Substitutions in a minibinder against a DUF5615 domain-containing protein

The target is a DUF5615 domain-containing protein from Acidobacteriota, or possibly one domain of it. Its binding site spans two short helices and the loops beside them.

Target sequence: MRVFLDACIDPRVSEAFSDHEVRTAVELGWQRLKDNALVALLQDQFDVLVTADQGFEHQQNLKTLRFGLLILHVQRNKVEFYRPLFGQMQAAVAQVKPGEVIHIYGTSGAPGIMRRA

Starting minibinder, 90 residues: SEEARRFIDRLEYLMLIAIEEGMFDNPKMMKPMIDVFASVFKRIEKYLAKRDPKKAEKVKKKREELFKAMEKGDEKKAQKVVEEIVKILQ

Folding the sequences together gives this model.
């Protein structure tokens, strides 16, 4: 899977996807792209967009997306809040379909909750 | 054709993004943008190869010119080459 990590996520989260092709917005210099421009560039280039932007699901026409969307919900944007969720992130990336959204919710010291939308 | 119009709209929008985001002045941003264009041209050339192989070859040569201009950060040349490709597709 070709995985794109949005700029709002700690780039060390890429460690969760070692079996995949991972790119970050920061490494491509795309961190300032507006959402519509970013979506236009991701089409056919990536299979999954990983973001923490909860509004993304509601602002985009999901039916037009050729990639899946993984939305992460954590208390702080630091890798230690994502690491307990790495297993769930790996499972979600393996199964998410184009135009589909999977939410992963983290809480301090507890296993995350994965919700398909 | 509807397919040719969709390709034209896609190419023009991608070029607009590259210009507005300053990618011609930023090789780091431009390098992955070339991969985005390459994906689109793969579909265009496949579509044309079935219908008009001579057009497919013309588009291939113009794509090579476009990528050289993008690699050099030559915005004016790149924009002109996209306009030429659009005319071929019309």
């Amino acid at each position: 899977m070709r995985v794109f990590l949005d700029a709002c996520i700690d780039p060390r989260v890429s460690e969760a996807f070692s079996d995949h092709e991972v790119r970050t917005a920061v490494e491509l210099g795309w961190q300032r792209l507006k959402d519509n421009a970013l979506v236009a560039l991701l089409q056919d280039q990536f299979d999954v967009l990983v973001t923490a932007d909860q509004g993304f699901e509601h602002q985009q026409n999901l039916k037009t997306l050729r990639f899946g969307l993984l939305i992460l919900h954590v208390q702080r944007n630091k890798v230690e809040f994502y690491r307990p969720l790495f297993g769930q992130m790996q499972a979600a990336v393996a199964q998410v379909k184009p135009g589909e959204v999977i939410h992963i919710y983290g809480t301090s010291g507890a296993p995350g909750i994965m919700r398909r939308a | 054709s509807e397919e040719a119009r969709r390709f034209i709209d896609r190419l023009e929008y991608l070029m607009l993004i590259a210009i507005e985001e300053g990618m011609f002045d930023n090789p780091k941003m431009m390098k992955p943008m070339i991969d985005v264009f390459a994906s689109v041209f793969k579909r265009i050339e496949k579509y044309l190869a079935k219908r008009d192989p001579k057009k497919a070859e013309k588009v291939k040569k113009k794509r090579e010119e476009l990528f050289k201009a993008m690699e050099k950060g030559d915005e004016k040349k790149a924009q002109k080459v996209v306009e030429e490709i659009v005319k071929i597709l019309q």

Initially, the binder's first helix lies against target Leu33, Ala37, Ala40 and Leu41. Its second helix runs from the target stretch Val26 to Trp30 across to Asp44 and Gln45. All structures and effects described here come from computational prediction, not measurement. Each mutant is made from the parent, meaning the best design so far, and compared with it.

Bearing p.Tyr13Gln, the binder is predicted to bind much more strongly. Tyr13, in the first helix, rests against target Ala40, whereas glutamine only grazes it. Elsewhere, binder Met29 gains a backbone hydrogen bond to target Trp30, so removing the bulky ring may let the binder settle more closely. This mutant becomes the parent.

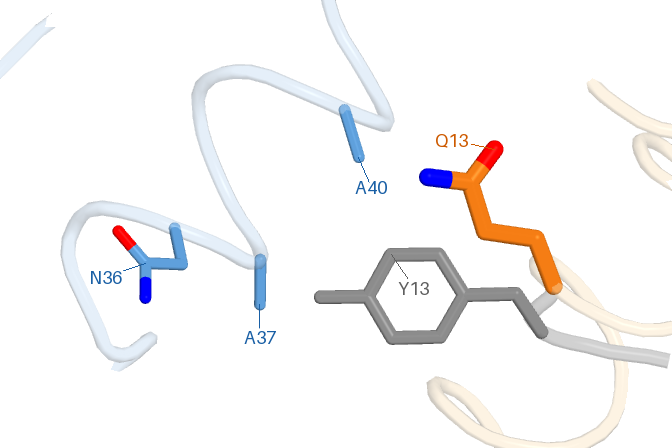
The p.Tyr13Gln site, with the old side chain gray, the new one orange, and target Asn36, Ala37 and Ala40 blue. Here and below, any dashes link polar atoms that lie close in one sampled model; only those that persist from model to model count as bonds in the text.

With p.Glu21Val and p.Met33Tyr, the binder is expected to bind far less tightly. In the parent, first-helix Glu21 lies against target Leu33 and Ala37, and second-helix Met33 against target Leu41. The mutant cannot be placed reliably on the target. Valine may be too short or tyrosine too bulky, but their effects cannot be separated, and neither is kept.

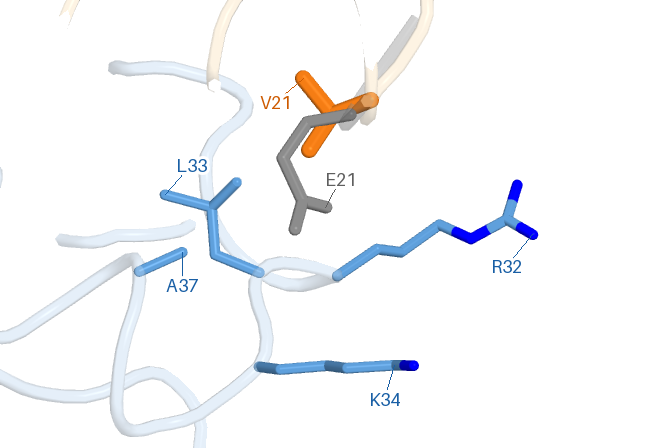
The p.Glu21Val site with target Arg32, Leu33, Lys34 and Ala37.

Here p.Met29Tyr and p.Val36Met, both in the second helix, are examined. Predicted binding is greatly diminished. The parent's Met29 covers target Gly29 and Trp30, and its Val36 meets target Gln45. Both replacements are larger and might crowd the interface, but no dependable bound arrangement emerges to show this. The parent stays.

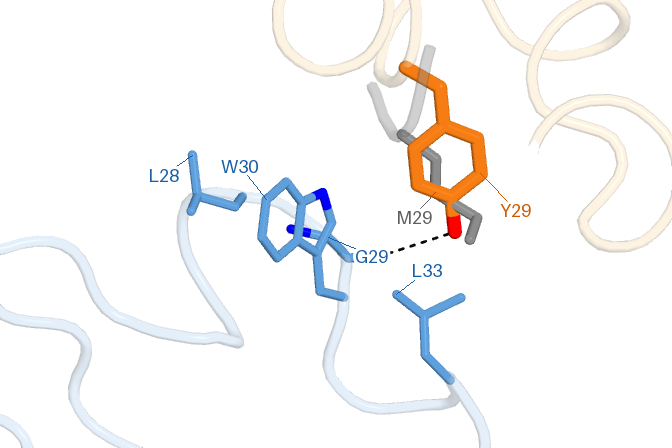
The p.Met29Tyr site with target Leu28, Gly29, Trp30 and Leu33.

For p.Pro32Gly, predicted affinity is about level. Pro32, in the second helix, sits against target Leu28 and Trp30. Glycine keeps only a faint touch on Trp30, while binder Met29 picks up target Leu33, perhaps offsetting the loss. The parent is unchanged.

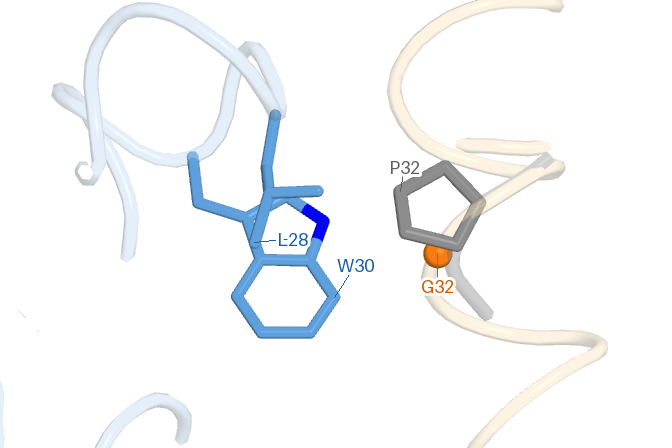
The p.Pro32Gly site with target Leu28 and Trp30.

Together, p.Pro32Gly and p.Asp35Glu are predicted to strengthen binding. Glycine again loosens contact with target Leu28 and Trp30. One helical turn along, Asp35 only brushes target Gln45, but the longer glutamate reaches target Arg23 and forms a salt bridge. Since glycine alone makes little difference, this charge pair probably supplies the gain. Both substitutions are carried forward.

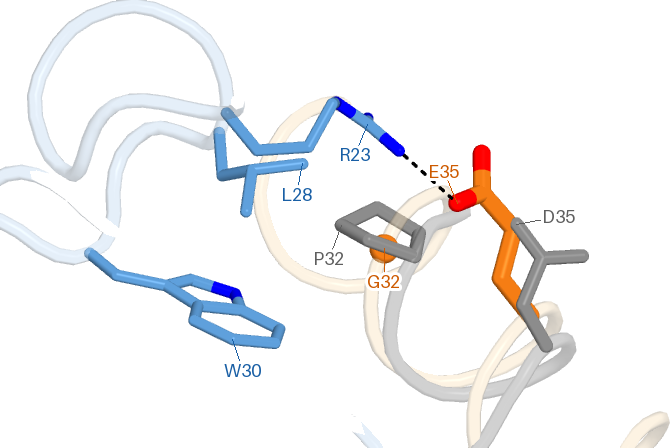
The p.Pro32Gly and p.Asp35Glu sites with target Arg23, Leu28 and Trp30.

Against the new parent, p.Leu14Ala ranks lower for predicted binding. Either side chain at this first-helix position hardly meets target Leu41, yet contacts shift elsewhere. Binder Arg10 loses its hydrogen bond to the target Ala40 backbone, and binder Arg43 loses its salt bridge with target Asp44 and approaches the like-charged target Arg2. Leucine may help hold the helices in position, and it is retained.

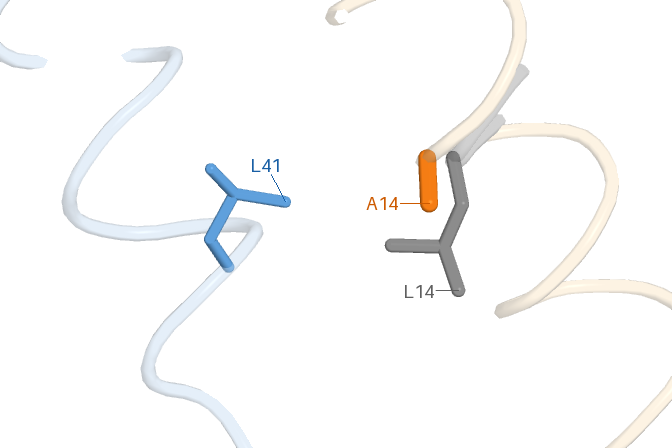
The p.Leu14Ala site with target Leu41.

Bearing p.Arg10Val and p.Arg43Val, the binder is predicted to bind much less strongly. In the parent, first-helix Arg10 hydrogen-bonds to the backbone of target Ala40 and Gln43, while second-helix Arg43 pairs with target Asp44. The mutant sits differently, with Val10 against target Leu33, Ala37 and Leu41, and Val43 against target Leu41 and Gln45. This new packing apparently cannot replace the directional polar contacts. Both arginines stay.

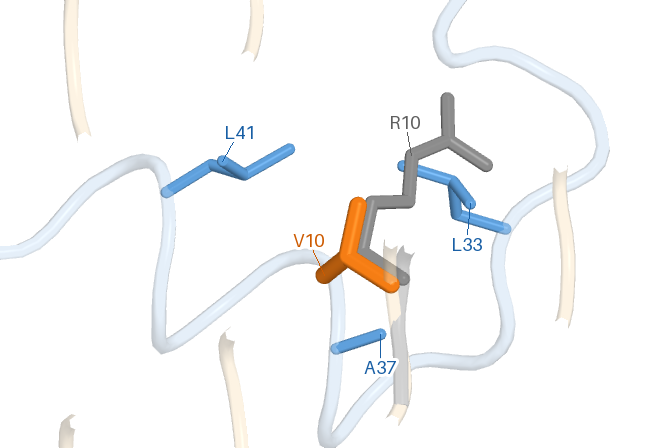
The p.Arg10Val site with target Leu33, Ala37 and Leu41, the old binder overlaid on the new pose.

With p.Gly32Ala, the binder is expected to bind about as before. The added methyl group restores packing against target Leu28 and Trp30, but binder Met29 lets go of target Leu33. This reverses the trade seen on removing proline, and the two changes may again cancel. Glycine remains.

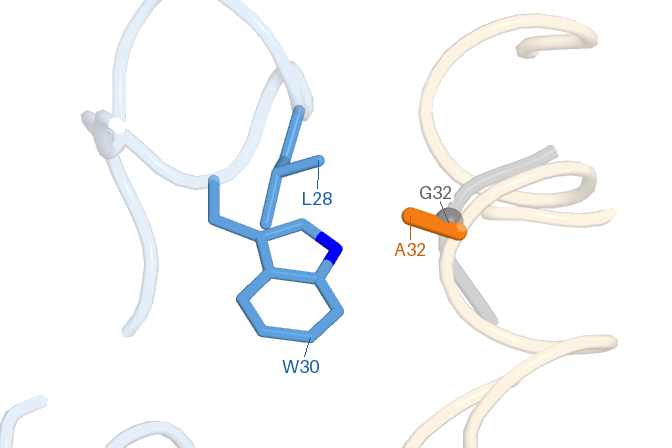
The p.Gly32Ala site with target Leu28 and Trp30.

Here p.Arg10Leu is combined with p.Lys28Asn. Modelled binding falls sharply. Leucine cannot make arginine's side-chain hydrogen bonds and finds no lasting partner on the target. In the second helix, Lys28 bonds to the target Val26 backbone and lies along Glu27, Leu28 and Gly29, whereas the shorter asparagine only skims the last two. This mutant alone cannot show which loss matters, and it is dropped.

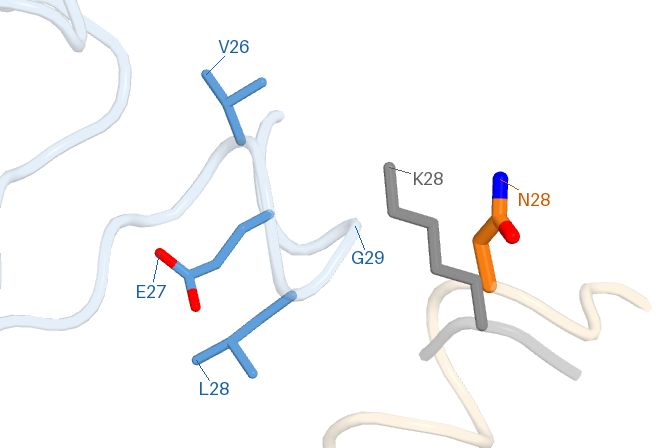
The p.Lys28Asn site with target Val26, Glu27, Leu28 and Gly29.

For p.Arg10Leu alone, predicted affinity is far down. The hydrogen bonds to target Ala40 and Gln43 again disappear with nothing in their place, so this substitution suffices for a large loss. Backbone carbonyls near the end of a helix are good partners for a positively charged donor, which probably explains why arginine suits this spot. Arg10 is kept.

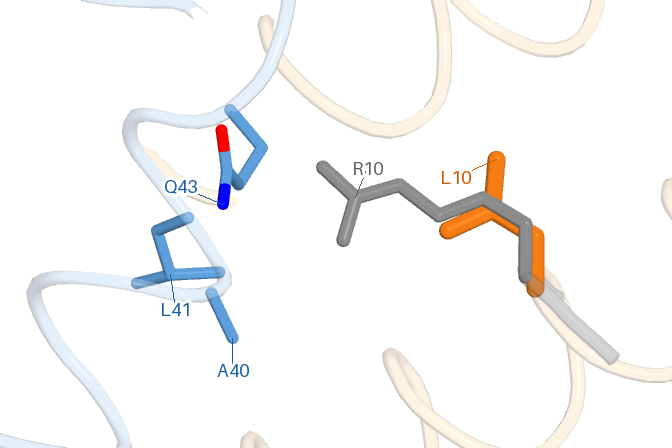
The p.Arg10Leu site with target Ala40, Leu41 and Gln43.

The substitution p.Gln13Glu is predicted to leave binding essentially unchanged. The two side chains have nearly the same shape, and each makes only glancing contact with target Ala40. A negative charge seems to be tolerated here without being useful. The parent keeps glutamine.

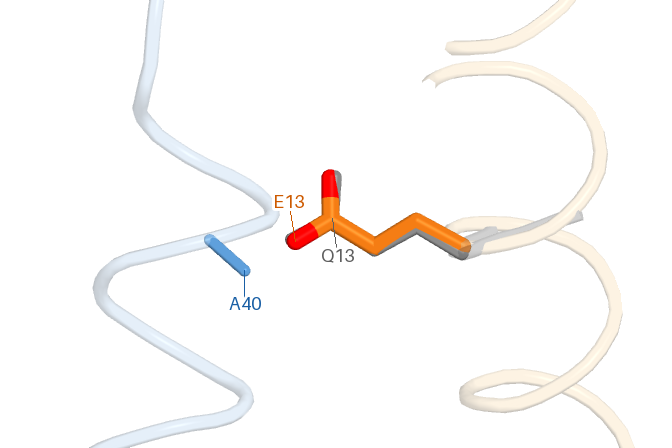
The p.Gln13Glu site with target Ala40.

Compared with the parent, p.Lys28Glu ranks about equally for predicted binding. Glutamate gives up the hydrogen bond to target Val26 and only brushes Leu28 and Gly29. Packing is also lost between binder Ile17 and target Ala37, and between binder Met29 and target Trp30. The contacts do not explain why this costs so little. Lysine stays, though it appears dispensable.

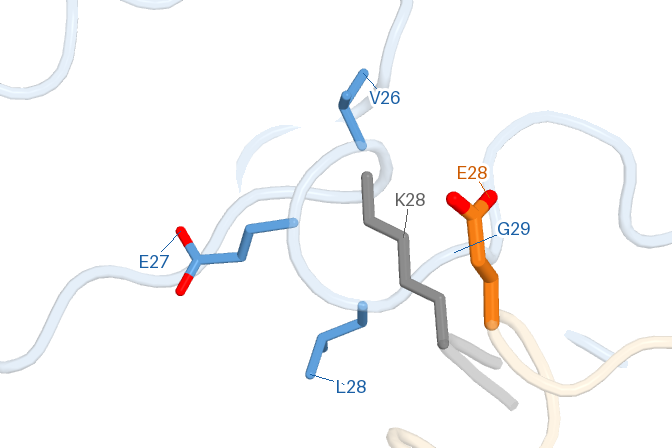
The p.Lys28Glu site with target Val26, Glu27, Leu28 and Gly29.

Bearing p.Met23Phe, the binder is predicted to bind more strongly. Met23, in the loop between the first two helices, scarcely reaches target Trp30, Leu33 and Leu41. Phenylalanine settles against Trp30 and Leu33, its broad, rigid ring probably covering this hydrophobic patch better. Binder Glu21 also gains a hydrogen bond to the target Lys34 backbone, while binder Met29 leaves target Leu33. This mutant becomes the parent.

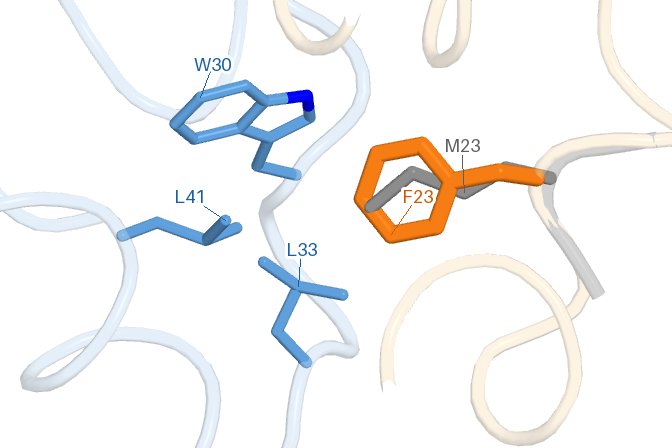
The p.Met23Phe site with target Trp30, Leu33 and Leu41.

With p.Gly32Ile, the binder is expected to bind far more weakly. Isoleucine does press against target Leu28 and Trp30, but binder Glu21 and Met29 lose their hydrogen bonds to target Lys34 and Trp30, and binder Arg10 nears the positive target Arg66. Since proline and alanine are tolerated in earlier parents, the larger, branched side chain may be wedging the binder out of position. Glycine is kept.

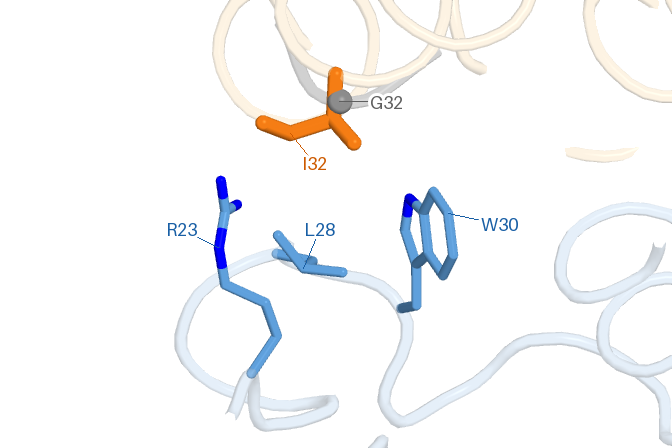
The p.Gly32Ile site with target Arg23, Leu28 and Trp30.

Here p.Phe23Leu is examined. Predicted binding is diminished. Leucine loses the contact with target Trp30 and only just reaches Leu33. Binder Met29 and Val36 pick up target Leu33 and Trp30 respectively, apparently without making up for the ring. Hydrophobicity alone seems insufficient, and phenylalanine stays.

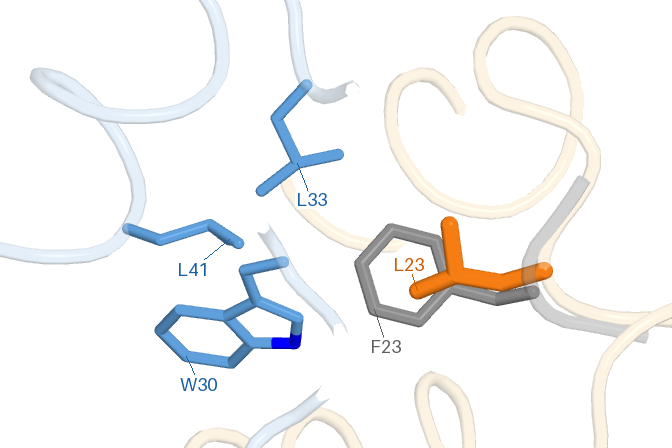
The p.Phe23Leu site with target Trp30, Leu33 and Leu41.

For p.Phe23Tyr, predicted affinity drops steeply. Where phenylalanine rests on target Trp30 and Leu33, the tyrosine mutant has no trustworthy placement. The only addition is a hydroxyl, which may lack room or a hydrogen-bond partner in this nonpolar patch. The substitution is not adopted.

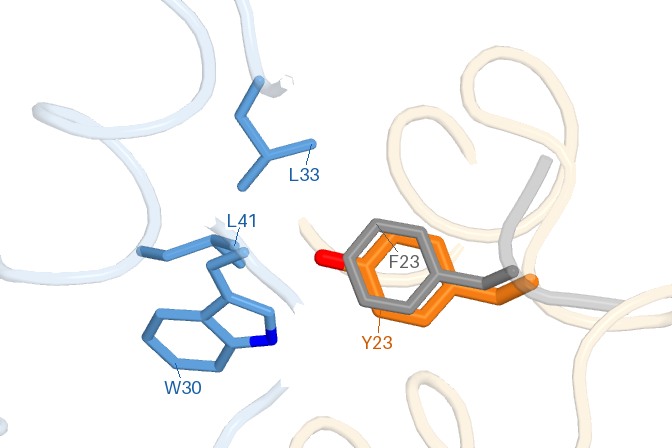
The p.Phe23Tyr site with target Trp30, Leu33 and Leu41.

The best design overall carries p.Tyr13Gln, p.Met23Phe, p.Pro32Gly and p.Asp35Glu. It ranks far above the starting design for predicted binding, and its interface is modelled with confidence.

Final sequence: SEEARRFIDRLEQLMLIAIEEGFFDNPKMMKGMIEVFASVFKRIEKYLAKRDPKKAEKVKKKREELFKAMEKGDEKKAQKVVEEIVKILQ

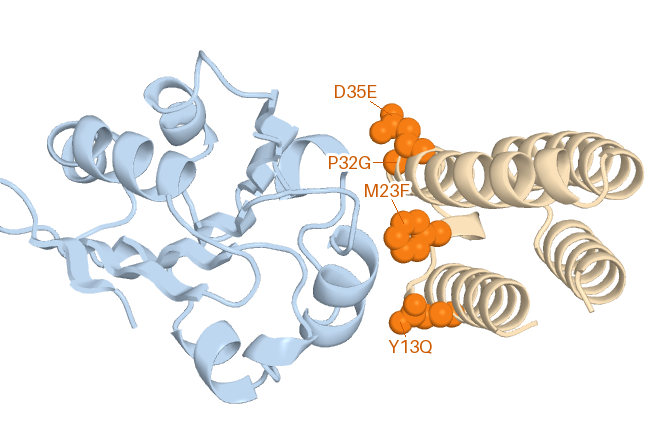
The final complex, with the target pale blue, the binder pale orange, and side chains that differ from the start as orange spheres.

Against this target, the predictions favor a closely fitted hydrophobic center flanked by long polar side chains. They favor phenylalanine at binder position 23 over target Trp30 and Leu33, arginine at 10 for the backbone of target Ala40 and Gln43, and glutamate at 35 to reach target Arg23. Binder Ile17, Glu21, Met29, Met33, Val36 and Ser39 fill out the interface, though none is tested alone. Leucine is preferred to alanine at 14 despite making little direct contact.

The predictions also favor restraint in size: glutamine or glutamate rather than tyrosine at binder position 13, and glycine, alanine or proline rather than isoleucine at 32. Position 28 accepts either lysine or glutamate. They argue against hydrophobic replacements for binder Arg10, against leucine or tyrosine at 23, and against added packing that comes at the expense of the hydrogen bonds around it.